# Design review: a minibinder for a Desulfosarcina PAS domain protein

The target was a PAS domain-containing protein from Desulfosarcina, possibly one domain of the full protein.

Target sequence: MHETIEKKILSYEKQYKIIENAIVDVIWVVDVEKMHFTYISPSIEALSGYTADDIRRRPIKKQLAPESYQKAMEYLAEGHRKYKMGRSVKRKAEFELQHRDGSSYWVEVTAKFFKGENGKTQLFGVMRNISRQHAIEMERDELLRRLEASLSNEKILEAENEMLRGLLPICSGCKRIRDKTGKWWPVEEYVSMHSQADFSHTICPPCRKTIYPDMG

Starting minibinder, 66 residues: MSIKEKTKDALYDMYEEEIKGMSREEKREAVKDQVEHMIMLYGVPLSDEEIEELVDELMEFLEGLA

In silico complex, binder last:
């Protein structure tokens, strides 16, 4: 009887170990009131640079970036309230964590509440490394921001160019228009070169009176 | 159980492995972090002054464990 129970325990431990070692994601359990890991899988070392023992001894506050810690606290409080009201609570969110070497890495956390052996509320979670995907998304967002700024600048320059084209340099004396190379053109030639317009010639009433004063 | 008693229980459980070796300043920071966690977790509205008073009381509790 005792030997059979011990054999079953050892078999479960071996099965658990195989599953734990096959999973790249990090499995963990947190005591919600203490904000303290009661369990974290060894795969945390490859991700964080800390051993599982180190992680259990460190305050969780120091393992997250300040903004991610605040977000985690808010999610925890909201989920805890819902769980205490009898709701099933499962949440997925992204957090920035701090590596042992001082760098950052990003994880996606899926977590749910449950009641542990001593009646204490606990949080079971899985962390998946998303640092590569997150970096790609951040680069994409930066490139989009740069493109938007470039397009806005291009529109400004086009508007300024159109405003400058509205001021044609004209000779006060002969009324020719100067082009960009410094050459002077009669107005009708300049307009014909820069548009589809063709000119016809007629005479306005004031000029008719000047040129042909006898005509009435 | 009050927020004060819940926080005492959590600090007591953490004392030997995490808190005992801290400086007094580090202990106060850890206590304040635990208080802020507990009030947020249970949605208890405490003023800044009430938080500092609770931290002072809990620091006396910890010093009594030494």
């Amino acid at each position: 009887m005792h030997e059979t129970i011990e054999k079953k325990i050892l078999s479960y431990e071996k099965q658990y170990k195989i599953i734990e070692n096959a999973i790249v994601d990090v499995i963990w359990v947190v005591d919600v009131e203490k904000m303290h890991f009661t369990y974290i899988s060894p795969s945390i070392e490859a991700l964080s640079g800390y051993t599982a023992d180190d992680i259990r001894r460190r305050p969780i506050k120091k393992q997250l970036a300040p903004e991610s810690y605040q977000k985690a606290m808010e999610y925890l409080a909201e989920g805890h309230r819902k769980y205490k009201m009898g709701r099933s609570v499962k949440r997925k969110a992204e957090f920035e964590l701090q590596h042992r070497d001082g760098s950052s890495y990003w994880v996606e956390v899926t977590a749910k509440f449950f009641k542990g052996e001593n009646g204490k509320t606990q949080l079971f979670g899985v962390m998946r490394n998303i640092s590569r995907q997150h970096a790609i998304e951040m680069e994409r967002d930066e490139l989009l921001r740069r493109l938007e700024a470039s397009l806005s600048n291009e529109k400004i320059l086009e508007a300024e160019n159109e405003m400058l084209r509205g001021l044609l340099p004209i000779c006060s004396g002969c009324k020719r228009i100067r082009d960009k190379t410094g050459k002077w053109w009669p107005v009708e030639e300049y307009v014909s070169m820069h548009s589809q317009a063709d000119f016809s010639h007629t005479i306005c009433p004031p000029c008719r009176k000047t040129i042909y004063p006898d005509m009435g | 159980m009050s927020i004060k008693e819940k926080t005492k229980d959590a600090l007591y459980d953490m004392y030997e492995e995490e808190i005992k070796g801290m400086s007094r300043e580090e202990k106060r920071e850890a206590v304040k972090d635990q208080v802020e966690h507990m009030i947020m977790l249970y949605g208890v509205p405490l003023s800044d002054e009430e938080i500092e008073e609770l931290v002072d009381e809990l620091m006396e509790f910890l010093e009594g464990l030494a």

The site included the target's loop and strand from Val32 to His36, a basic stretch from Arg56 to Lys62, a helical face from Gln70 to His80, and Lys120 on a strand. All structures and binding effects described here were computed, and none was measured.

## 1. M38V and L41V

Together, M38V and L41V were predicted to bind far worse than the starting design. In the binder's second helix, Met38 had rested against target Glu33, while Leu41 had reached target Val32, Glu33, Leu76 and His80. The variant could not be placed reliably. Valine, shorter and less suited to helices, may have failed to span this surface.

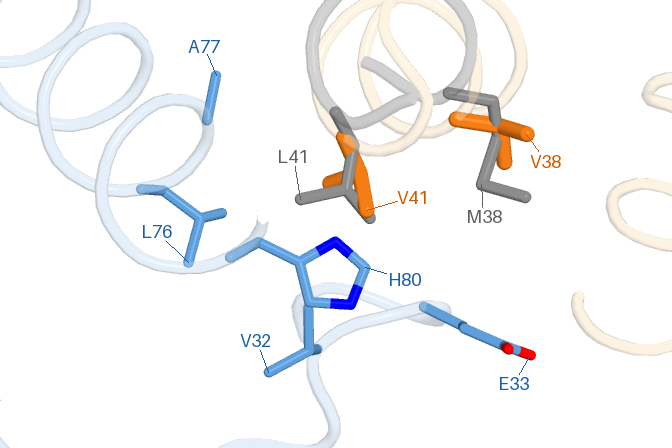
M38V and L41V near target Val32, Glu33 and His80, with old side chains gray, new ones orange and target residues blue. Throughout, dashed lines are the polar contacts of just the one model drawn; the text goes by what most predictions agree on, which may be fewer bonds.

## 2. K6R and M38L

K6R with M38L was predicted to bind better and became the current lead. In the first helix, Arg6 kept lysine's salt bridge to target Glu33 and added close contact with it. Leu38 touched that glutamate as methionine had. These conservative substitutions may have enclosed it more snugly, though neither was tested alone.

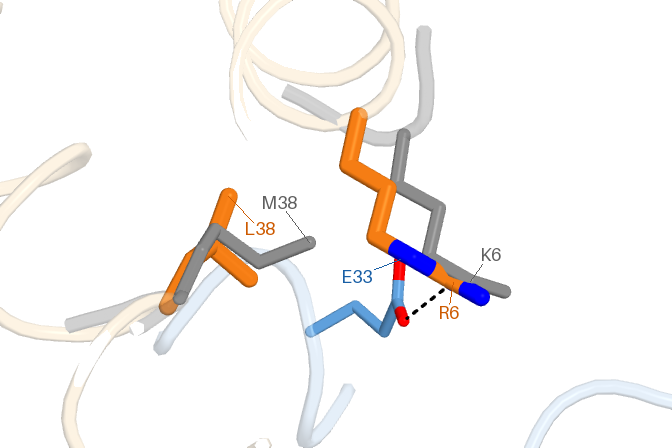
K6R and M38L beside target Glu33.

## 3. L38F and L41R

The variant carrying L38F and L41R was predicted to bind far worse than the current lead. Binder Leu38 had contacted target Glu33, and Leu41 target Val32, Leu76 and His80. No dependable complex emerged. A bulky ring, or a charge in that partly nonpolar patch, may have fitted poorly.

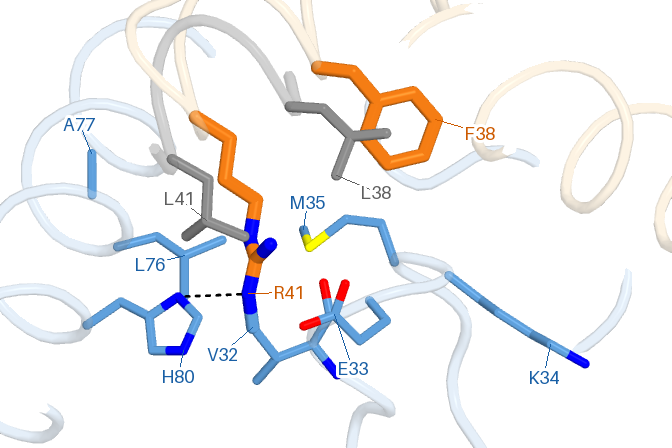
L38F and L41R with target Val32, Glu33, Leu76 and His80.

## 4. L38H and L41H

Histidines at the same positions, L38H and L41H, also made predicted binding far worse. The binder's placement was uncertain, but polar rings were plausibly poor replacements for the leucines against target Val32, Glu33, Leu76 and His80.

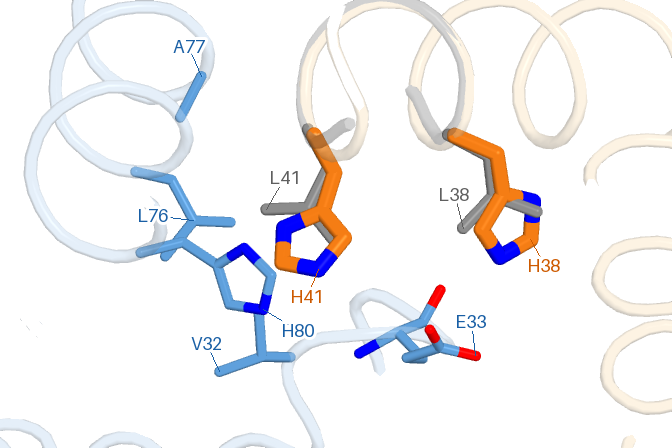
L38H and L41H, overlaid on the earlier pose, near target Val32, Glu33 and His80.

## 5. M40H and Y42D

With M40H and Y42D, the design was predicted to bind far worse. On the second helix, Met40 had lain against target Met73 and Glu74, while Tyr42 had hydrogen-bonded to target Glu33 and touched His80. The new contacts could not be modelled confidently. Aspartate removed the aromatic ring and may have repelled target Glu33.

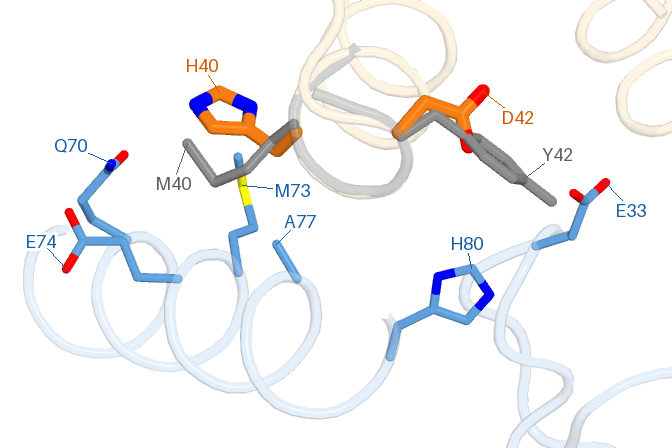
M40H and Y42D, overlaid on the earlier pose, near target Glu33, Met73, Glu74 and His80.

## 6. R6E and M14D

This step combined R6E and M14D and was predicted to bind far worse. Binder Asp14 gained a salt bridge to target Lys34, which methionine had only grazed, and a hydrogen bond to target His36, while binder Glu18 lost its own bond there. Glu6 replaced the salt bridge to target Glu33 with a like charge, a repulsion that probably outweighed the gains.

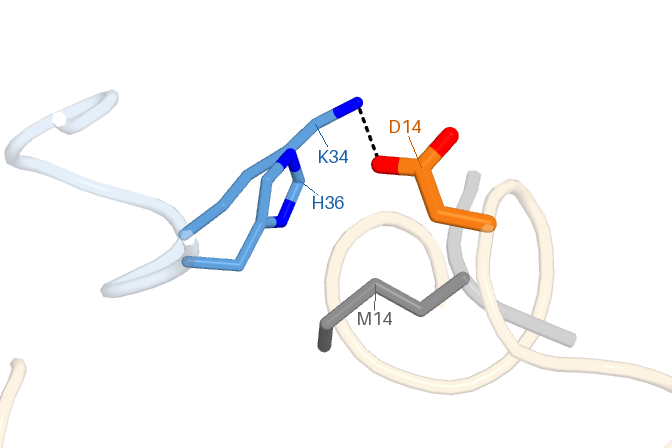
M14D beside target Lys34 and His36.

## 7. E29D and M40Y

Predicted binding was worse after E29D and M40Y. On the second helix, the shorter Asp29 lost glutamate's salt bridge to target Lys62. Tyr40 met target Met73 and Glu74 just as methionine had, so the lost bridge was the more visible candidate for the decline.

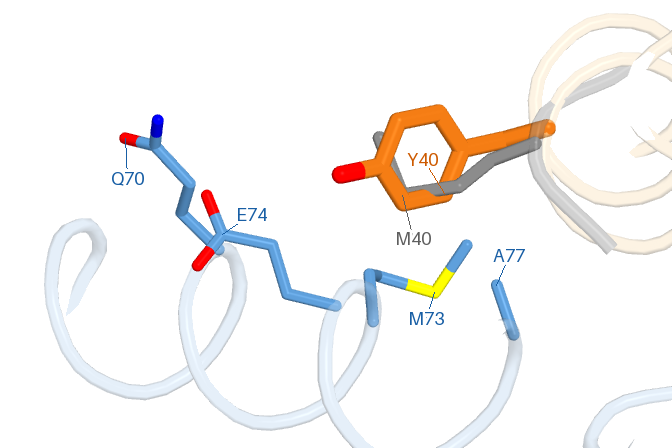
M40Y with target Gln70, Met73, Glu74 and Ala77.

## 8. E18Y and H37A

E18Y plus H37A was predicted to bind about as well as the current lead, which was retained. In the binder's loop, Tyr18 traded a hydrogen bond to target His36 for packing there, and still touched target Arg57. Ala37 lost histidine's hydrogen bonds to the backbone of target Val32 and Glu33 and only brushed Met35, Tyr69 and Met73. A gain and a loss may have cancelled.

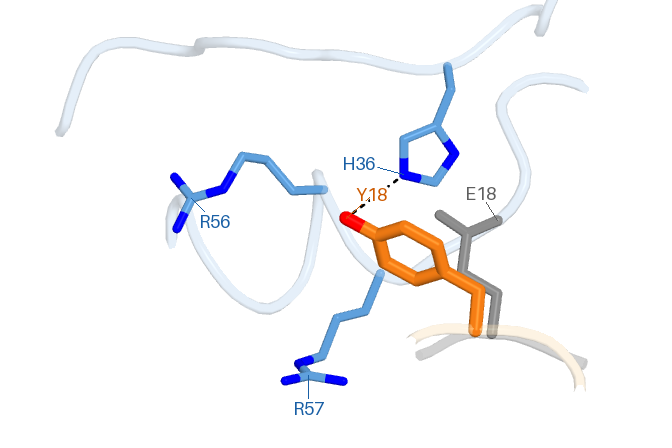
E18Y near target His36, Arg56 and Arg57.

## 9. E25A and Q34R

The second-helix pair E25A and Q34R was predicted to bind worse. Position 25 had no lasting target contact in either form. Arg34 kept glutamine's hydrogen bond to the backbone of target Glu33 and added one to that of Lys34. Neighboring contacts shifted both ways: binder Leu41 gained a backbone bond to target His80, while binder His37 lost its bond to target Glu33. The contacts did not clearly explain the result.

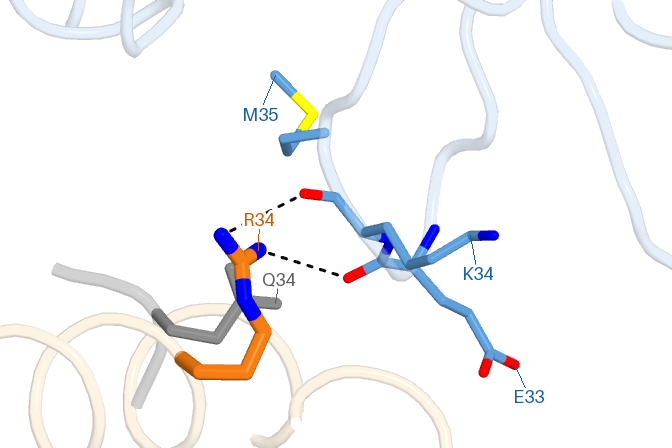
Q34R beside target Glu33, Lys34 and Met35.

## 10. Q34K and Y42H

Introducing Q34K and Y42H gave worse predicted binding. The lysine moved glutamine's hydrogen bond from the backbone of target Glu33 to that of target Lys34. Binder His42 still bonded to target Glu33 but lacked tyrosine's packing against it and His80, suggesting that the larger ring mattered, though either substitution could have been responsible.

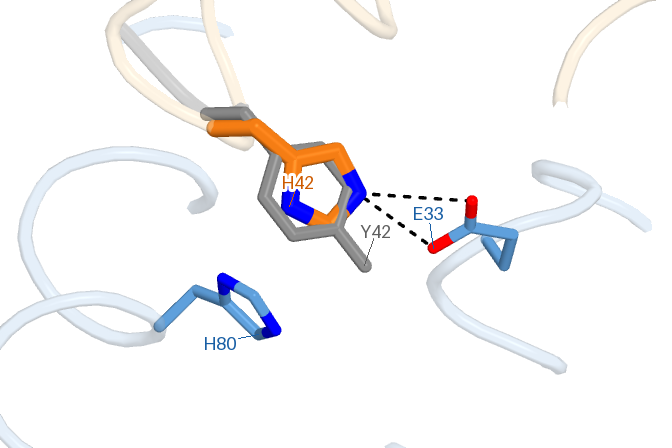
Y42H with target Glu33 and His80.

## 11. D9E and M14N

The first-helix substitutions D9E and M14N were predicted to bind better, and both entered the current lead. Glu9 formed a salt bridge to target Lys120, whereas the shorter aspartate had lacked a steady partner. Asn14 turned methionine's glancing contact with target Lys34 into a hydrogen bond to its backbone and lay against target His36. Nearby, binder Glu17 gained a bond to target His36, and Glu18 met target Arg58 and Pro59. These additions plausibly outweighed binder His37's lost bond to target Glu33.

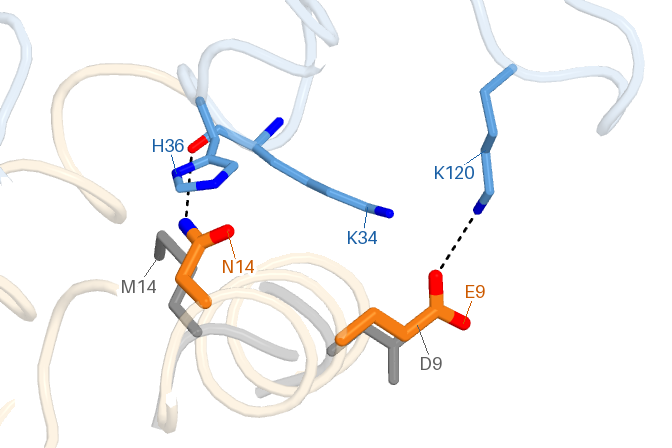
D9E and M14N near target Lys34, His36 and Lys120.

## 12. E9T and H37V

E9T and H37V produced a design predicted to bind far worse. Thr9 gave up the bridge to target Lys120, although binder Asp13 picked one up. Val37 touched target Met35 and Met73 but lost histidine's bond to the backbone of target Val32. Since alanine had also lacked that bond in step 8, valine's branching or the different accompanying substitution may have made the difference.

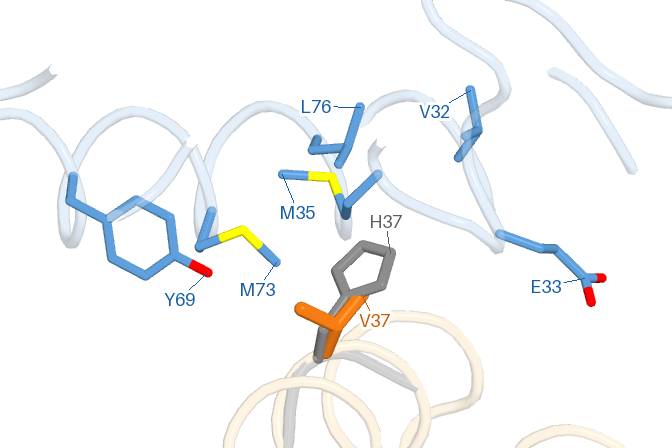
H37V among target Val32, Glu33, Met35 and Met73.

## 13. E17L and E18F

Better binding was predicted for E17L with E18F, and the pair was carried forward. Leu17, in the first helix, lay against target His36, giving up a hydrogen bond to it and a salt bridge to target Arg56. Phe18 also lost a bond to target His36 but covered Arg57 as well as Arg58 and Pro59, while binder Asn14 gained a bond to that histidine. The proline and the arginines' hydrocarbon stems probably suited an aromatic partner.

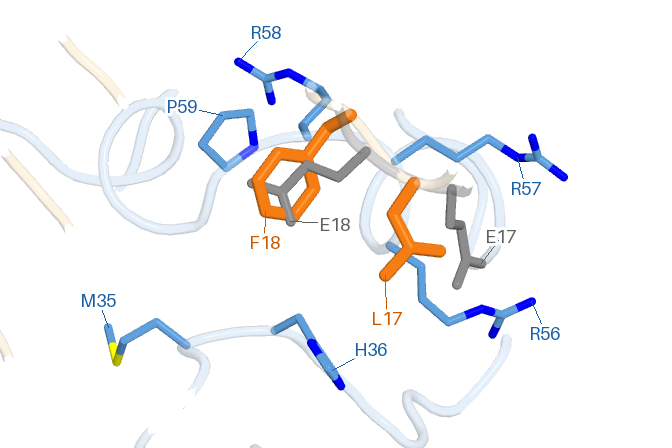
E17L and E18F with target His36 and Arg56 through Pro59.

## 14. L17Q and Y42S

Against the current lead, L17Q with Y42S was predicted to bind far worse. Gln17 merely skimmed target His36, where leucine had packed. Ser42 kept none of tyrosine's contacts with target Glu33 and His80, probably being too short. The bridge from binder Glu29 to target Lys62 also disappeared, as did contact between binder Met40 and target Met73.

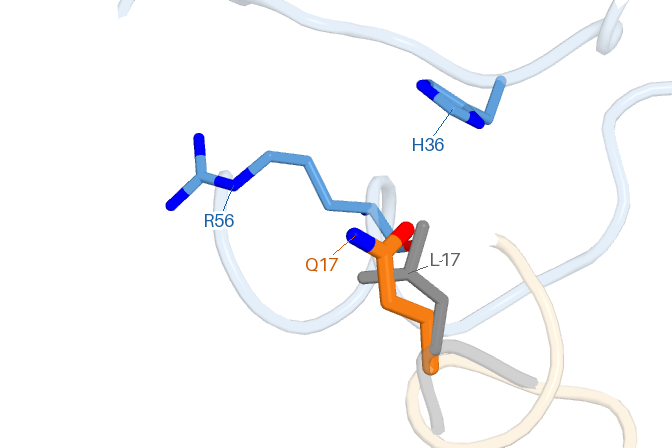
L17Q near target His36 and Arg56.

## 15. M40Y and L41Q

Pairing M40Y with L41Q made predicted binding far worse. Binder Met40 had contacted target Met73 and Glu74, and Leu41 target Val32, Glu33 and His80, but the variant had no reliable bound arrangement. Because Tyr40 had preserved its contacts in step 7, polar Gln41 was the likelier cause.

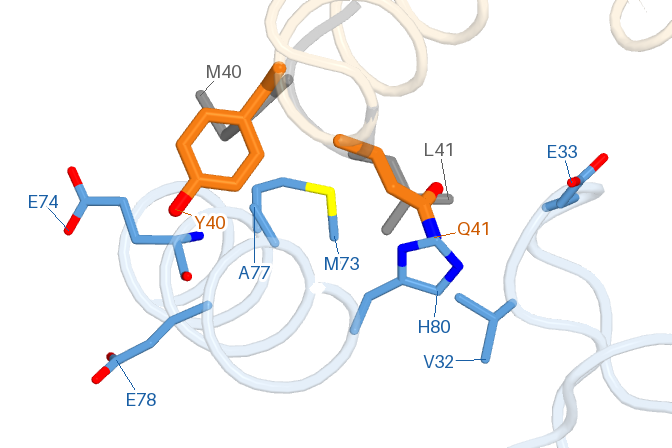
M40Y and L41Q, overlaid on the earlier pose, near target Val32, Met73, Glu74 and His80.

## The final design and what the predictions favored

The best design came from step 13. It carried K6R, D9E, M14N, E17L, E18F and M38L, and was predicted to bind far better than the start, with a confidently modelled interface.

Final sequence: MSIKERTKEALYDNYELFIKGMSREEKREAVKDQVEHLIMLYGVPLSDEEIEELVDELMEFLEGLA

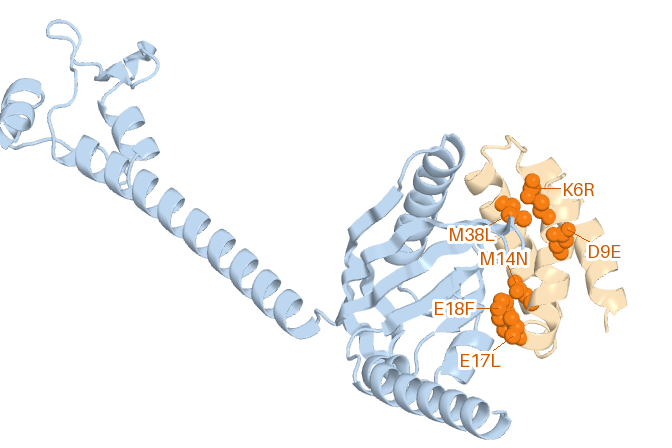
The final complex, with the target pale blue, the binder pale orange and side chains that differ from the start as orange spheres.

Substitutions always came in pairs, so preferences at single positions remained inferences. The predictions favored surrounding target Glu33 with a positive charge at binder position 6, glutamine at 34, leucines at 38 and 41, and tyrosine at 42. Binder His37 supplied a hydrogen bond to the target's backbone, and Met40 a flexible nonpolar contact with its helix. Elsewhere they favored acids at binder positions 9, 13, 29 and 33 facing target lysines, with glutamate's reach at 9 and 29. A neutral hydrogen-bonding side chain suited position 14, and nonpolar ones suited 17 and 18, against target His36 and Arg57 through Pro59.

The predictions argued against a negative charge beside target Glu33, long basic side chains at binder position 34, valine at 37 and smaller residues at 42. Above all, they favored keeping binder Leu41: every variant that replaced it was predicted to bind far worse.